The target is a helix-turn-helix transcriptional regulator from Monoglobus pectinilyticus.

Target sequence: MKGLCLVMFDYETFRINLKLSRKKLKITQEDIANSIDVSVKTISRIENSEIEPNLPTVIGILNYLNCSVEQFMTKTDDYERKTIINKINDYIDQLSEDEKNMLMKMLQEYNKGVD

Starting nanobody, numbered sequentially along the chain: QVQLVESGGGLVQAGGSLRLSCAVSGRITSSLTVGWFRQAPGKEREFVAGIEWSSGKTYVADSAKGRFTISRDNAKNSVYLQMDSLKPEDTALYYCAALEDNLPWLMSQPGAYDYWGQGTQVTVSS

This is the structural model for those sequences.
Amino acid sequence: MKGLCLVMFDYETFRINLKLSRKKLKITQEDIANSIDVSVKTISRIENSEIEPNLPTVIGILNYLNCSVEQFMTKTDDYERKTIINKINDYIDQLSEDEKNMLMKMLQEYNKGVD
Amino acid sequence: QVQLVESGGGLVQAGGSLRLSCAVSGRITSSLTVGWFRQAPGKEREFVAGIEWSSGKTYVADSAKGRFTISRDNAKNSVYLQMDSLKPEDTALYYCAALEDNLPWLMSQPGAYDYWGQGTQVTVSS
């Protein structure tokens, strides 16, 4: 029992897998919010790391996806890469189009030099 | 691209057994999940059982627990659904399907599956 109490809930894995699930199923944050009776803002803030979901919200999401906590909280070989990619995408989404184009050119030049 | 071919369907009396086979071919990766679904006339496609390819971990829907067993044979690239104690309400077209991208928690969701077989009919007479 004490071992379970010492396990911190991995909100980052939860957030990542929620977003991956939503995209795979081609459903919106609103679809989830309506199904579990929370605001769309709540789902958005969870996915964007602005708040941590409370237990009823976690359970509601898992029931909506019809999966267990164990299944949903799976860390895969891709977990670390997906985490880094998501952080990069969040930064990119804050950039202007000119800034995005500049970053793309910089990355292309970097890749040419990496051997 | 993954291709799936079901076999083993047929007519069986209530209380009987059938074993469905799903031959999986094409690009099979460790991130694959294979699921069995069924669809009775006029009803939506229903999850029956699923298996994660690499781990062999299995999941069985409540309606089938204790009666159906899912397994795999990696040497033959095949997934099997052993159906025991069959009931008339098990009558349906049974589909095998594959879910890629290492998202096994979605295995009960037909909308998550990327590839579908053609189906094999199971008919259970009373």

Nothing here comes from a binding measurement: every structure and outcome is a prediction.

The first step makes three substitutions in the binder: phenylalanine in place of Tyr59 in CDR2 and, in CDR3, phenylalanine in place of Trp105 and threonine in place of Asp114. Tyr59 rests against the target's Gln71, and Asp114 forms a salt bridge with its Lys24. Trp105 nestles among target residues Asn17, Cys67, Gln71 and Phe72 and hydrogen-bonds to Ser21. If all three are engineered in, the target is predicted to find the binder much the same partner.

The pose shifts. Phe105 keeps Asn17 and Phe72 as neighbors but cannot make the hydrogen bond, and Thr114 lets go of Lys24. New contacts from the binder's Asp101 and Leu103 to target Tyr79 may compensate. The starting design remains the parent, the best design so far, on which each step builds.

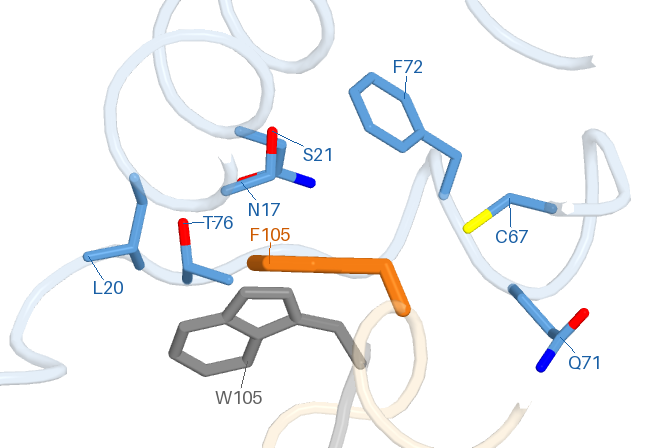
Phenylalanine (orange) in place of Trp105 (gray), with the old binder overlaid on the new pose and target residues including Asn17, Ser21 and Phe72 in blue. Here and below, any dashes link polar atoms that lie close in one sampled model; the text goes by what most predictions agree on, which may be fewer bonds.

Next comes histidine in place of Gly111, a CDR3 residue that only grazes the target's Lys24 and Leu25. Once it is in the sequence, computed affinity is essentially unchanged. The histidine just brushes Leu25, which suggests there is room for a side chain here but little for it to hold. The parent stays.

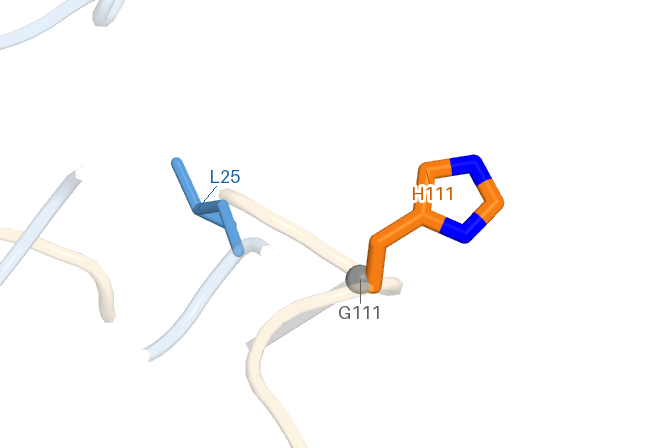
Histidine in place of Gly111 near target Leu25, with the old binder overlaid on the new pose.

The third step puts arginine in place of Leu103, which leans from CDR3 onto the target's Leu20 and Lys24. Our model suggests that this severely hinders recognition of the target. No reliable pose emerges, so the reason must be inferred: arginine would bring a positive charge to a greasy contact, right beside a positive lysine.

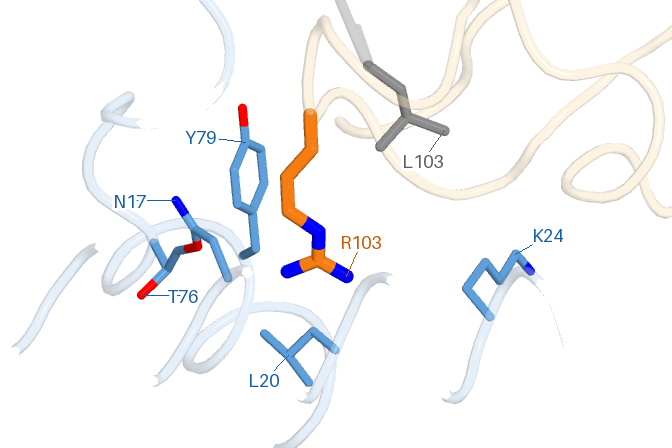
Arginine in place of Leu103, with target residues including Leu20, Lys24 and Tyr79.

Further along CDR3, tryptophan goes in place of Leu106, which lies against the target's Ser21, Lys24 and Leu25. With this substitution, the target is expected to find the binder a far looser partner. The variant cannot be placed with confidence. Leucine probably fits closely against this helix, leaving too little space for a bulky double ring.

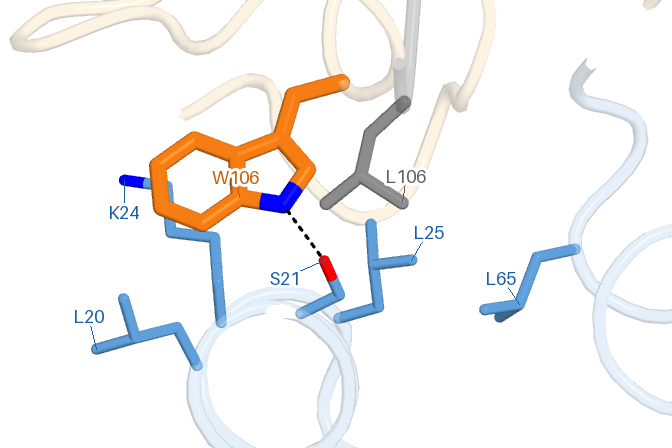
Tryptophan in place of Leu106, with target residues including Ser21, Lys24 and Leu25.

Aspartate in place of Ser108 changes a CDR3 residue that hydrogen-bonds to both the backbone and the side chain of target Asn66. Once it is in, predicted affinity is much lower, and the pose becomes uncertain. Serine's hydroxyl can donate a hydrogen bond, whereas charged aspartate only accepts them and is costly to pull out of water. Either difference could explain the drop.

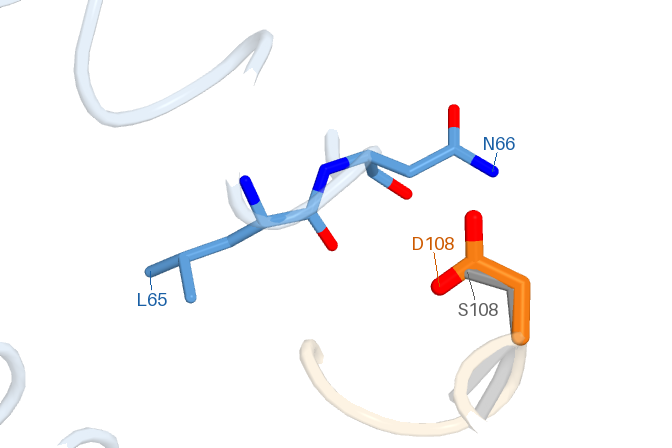
Aspartate in place of Ser108, overlaid on the parent's pose beside target Leu65 and Asn66.

The sixth step puts glutamate in place of Gly111, at the fringe of the target's Lys24 and Leu25. Our model suggests that this has little effect on recognition. Glutamate skims the same residues without forming a salt bridge, so an opposite charge nearby is apparently not enough. The starting design is still the parent.

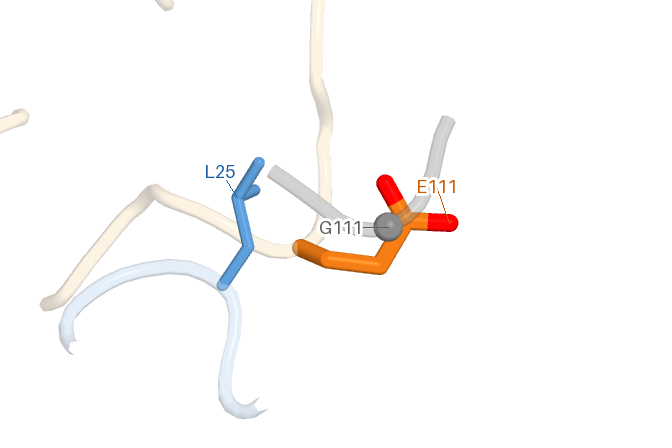
Glutamate in place of Gly111, near target Leu25.

The next step combines glutamine in place of Tyr59, histidine in place of Trp105 and glutamate in place of Asp114. On the target, the old residues touch Gln71, the patch around Asn17 and Phe72, and Lys24, respectively. If these are built in, the target should find the binder a looser partner, according to the prediction.

There is no dependable pose to inspect. A smaller, more polar histidine may cover tryptophan's patch poorly, but its effect cannot be separated from those of the other two substitutions.

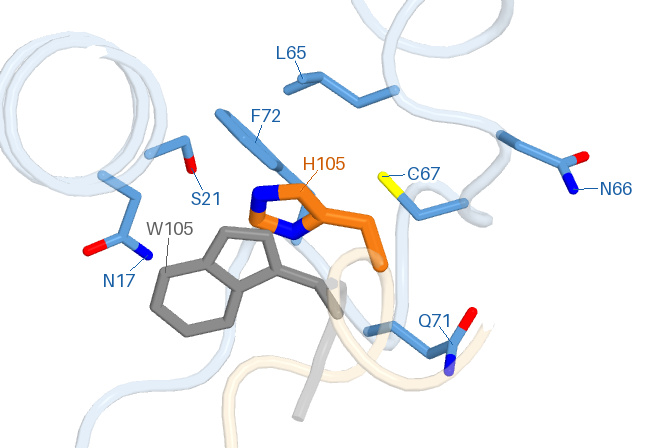
Histidine in place of Trp105, overlaid on the parent's pose among target residues including Asn17, Cys67 and Phe72.

Serine in place of Glu100 alters a CDR3 residue that has only a glancing contact with target Lys24. Once serine is in the sequence, modelled affinity is higher. Ser100 makes no lasting contact with the target, so the contacts do not explain the gain. Removing a charge next to the binder's Asp101 may help the loop settle. This variant becomes the parent.

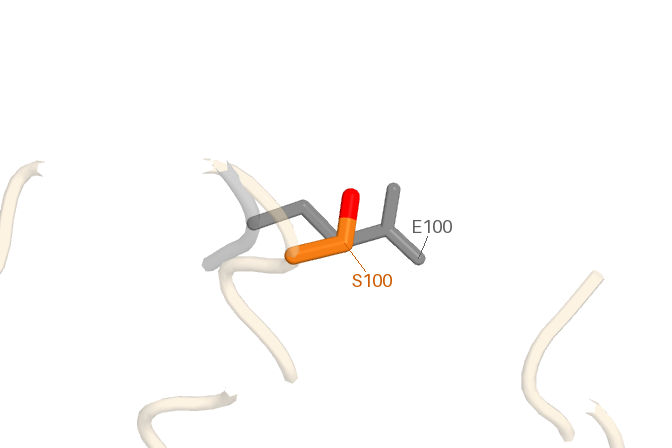
Serine in place of Glu100, with no target residue close enough to be drawn.

On that background, aspartate goes in place of Leu99, another CDR3 residue that just reaches target Lys24. Our model suggests that this hinders recognition. Asp99 does form a salt bridge with Lys24, but the pose shifts. The binder's Lys57 loses its salt bridge to target Glu70, Tyr59 leaves Gln71, and Ser108 loses its bond to the Asn66 backbone. The new pairing seems to cost more elsewhere than it earns, and the parent keeps Leu99.

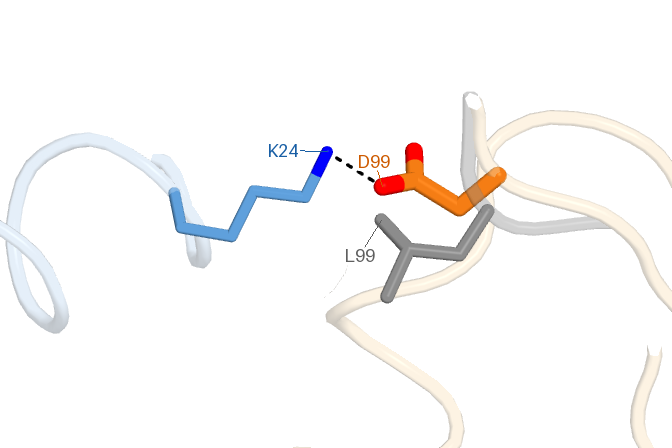
Aspartate in place of Leu99 beside target Lys24, with the old binder overlaid on the new pose.

The tenth step puts valine in place of Tyr59, whose ring rests on target Gln71. If valine is engineered in, the target is predicted to find the binder about as tight a partner as before. Val59 has no steady hold on the target, which implies that the ring's contact contributes little. The parent stays as it is.

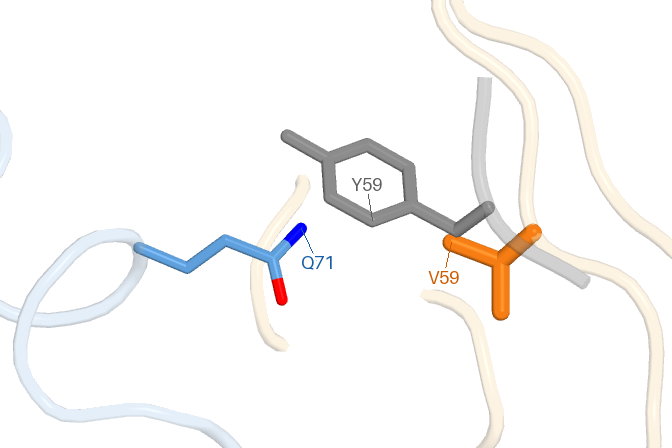
Valine in place of Tyr59, near target Gln71.

Isoleucine in place of Asp101 changes a CDR3 residue that forms a salt bridge with target Lys24. With isoleucine in the sequence, expected affinity is lower. Ile101 lies against the lysine but cannot pair with its charge, and the binder's links to target Glu70, Gln71 and the Asn66 backbone disappear. In this parent, a nonpolar contact seems a poor trade for the salt bridge.

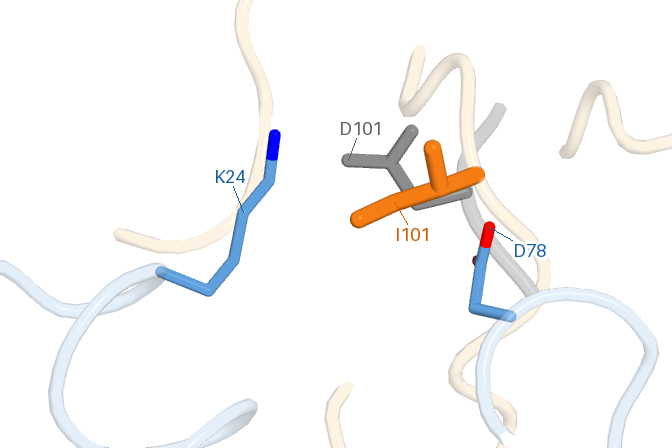
Isoleucine in place of Asp101, with target Lys24 and Asp78.

The following step puts tyrosine in place of Asp101, the same partner of target Lys24. Our model suggests that this also hinders recognition. The ring settles against target Asp78 and the binder's Pro104 meets target Thr74, but the same links to Glu70, Gln71 and the Asn66 backbone are lost. Both results hint that Lys24 needs a negative charge from this stretch of the loop.

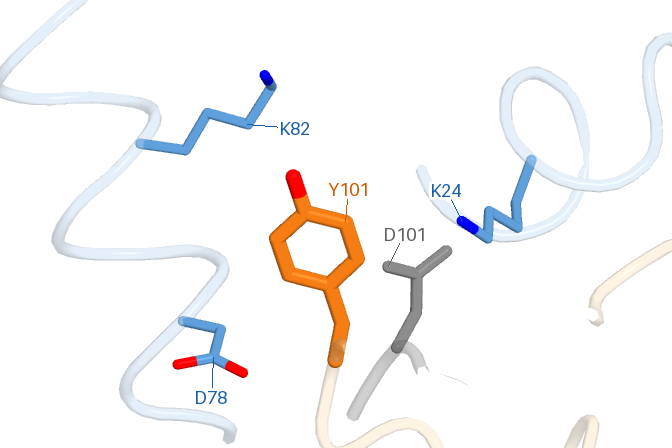
Tyrosine in place of Asp101, with target Lys24, Asp78 and Lys82.

Three substitutions then arrive together: phenylalanine in place of Tyr59, isoleucine in place of Leu99 and valine in place of Leu106. On the target, Tyr59 touches Gln71, Leu99 grazes Lys24, and Leu106 spans Ser21, Lys24 and Leu25. If all three are introduced, the target is predicted to find the binder a much looser partner.

Val106 reaches only Leu25, Phe59 makes no stable contact, and Ile99 stays peripheral. The binder's Ala112 now meets Lys24, while its Lys57 loses Glu70. The shorter side chain at 106 is a plausible cause, given that tryptophan also fares badly there, but this step does not isolate it.

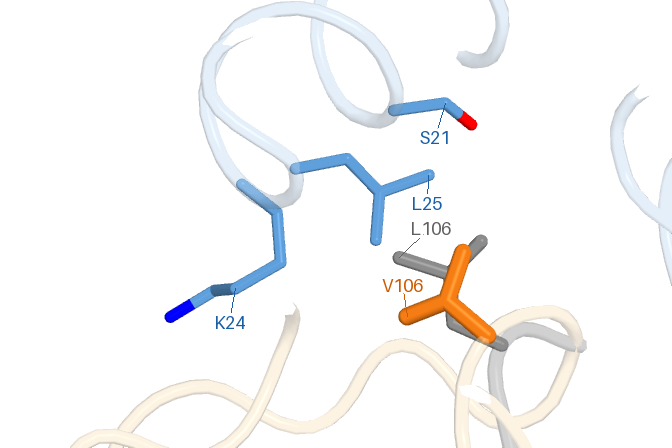
Valine in place of Leu106, with target Ser21, Lys24 and Leu25.

Back in CDR2, arginine goes in place of Tyr59, the neighbor of target Gln71. Once it is in the sequence, predicted affinity is higher. Arg59 hydrogen-bonds to Gln71 and to the backbone of target Asn66, although the binder's Lys57 gives up its salt bridge. Arginine's reach and hydrogen-bond donors probably suit this polar patch better than tyrosine or valine. The new parent carries Arg59 and Ser100.

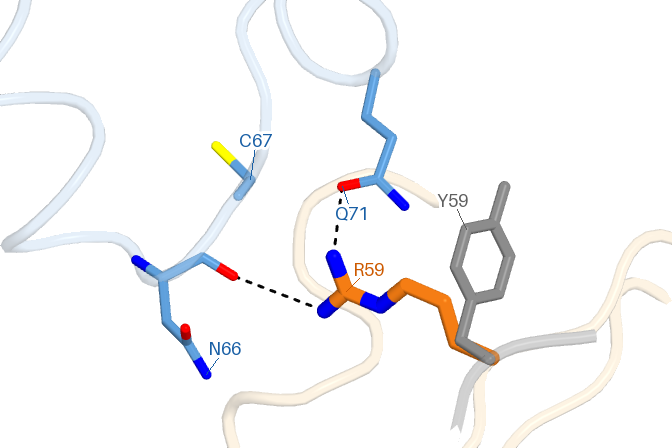
Arginine in place of Tyr59, with target Asn66, Cys67 and Gln71.

The next step combines aspartate in place of Ser30 in CDR1, aspartate in place of Leu99 and isoleucine in place of Asp101. Ser30 has no regular contact with the target, Leu99 skims its Lys24, and Asp101 lies against that lysine in a salt bridge. Our model suggests that the combination enhances recognition, and all three are kept.

Asp99 now supplies the salt bridge. Ile101 hydrogen-bonds to Lys24 through its backbone and lays its side chain against the target's Tyr79, Lys82 and Asn86. The binder's Gln1 reaches target Asp90, and its Arg27 meets Asn89 and pairs with Asp93. Meanwhile, Asp114 releases Lys24 and Ser108 loses its bond to the Asn66 backbone.

Asp99 and Ile101 each lower predicted affinity when tried alone. Together they may divide the work, with one satisfying the lysine and freeing the other to reach a neighboring helix. That remains an inference, since Asp30, though it makes no steady contact, arrives with them, and the parent now has Arg59.

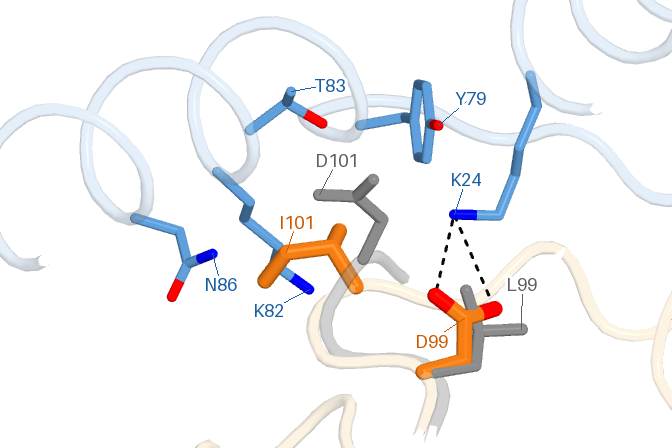
Isoleucine in place of Asp101 and aspartate in place of Leu99, with the old binder overlaid on the new pose near target Lys24, Tyr79, Lys82 and Asn86.

This design, carrying Asp30, Arg59, Asp99, Ser100 and Ile101, is the best overall. It is predicted to bind far better than the starting nanobody, and its interface is modelled with confidence.

Final sequence: QVQLVESGGGLVQAGGSLRLSCAVSGRITDSLTVGWFRQAPGKEREFVAGIEWSSGKTRVADSAKGRFTISRDNAKNSVYLQMDSLKPEDTALYYCAADSINLPWLMSQPGAYDYWGQGTQVTVSS

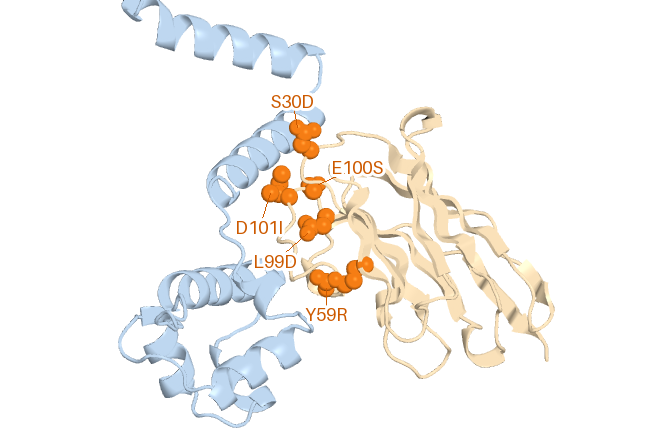
The final complex, with the target in pale blue, the binder in pale orange and the side chains that differ from the start as orange spheres.

Against this target, the predictions favor a hydrophobic CDR3 core. The binder's Leu103 and Leu106 cover the target helix from Leu20 to Leu25, and Trp105 fills the patch around Asn17 and Phe72, where phenylalanine is tolerated in one combination. Beside them, the small polar Ser108 bonds to target Asn66, and Gln109 to the backbone of Leu65.

They also favor an acidic partner for target Lys24, either Asp101 or, in the best design, Asp99 accompanied by a nonpolar Ile101. Serine is preferred to glutamate at binder position 100, and arginine to tyrosine at 59, although Arg59 is not among the final model's steady contacts. Position 111 appears permissive. The changes to avoid are a positive charge at 103, a bulkier or possibly a shorter residue at 106, aspartate at 108, and either Asp99 or the loss of Asp101 on its own.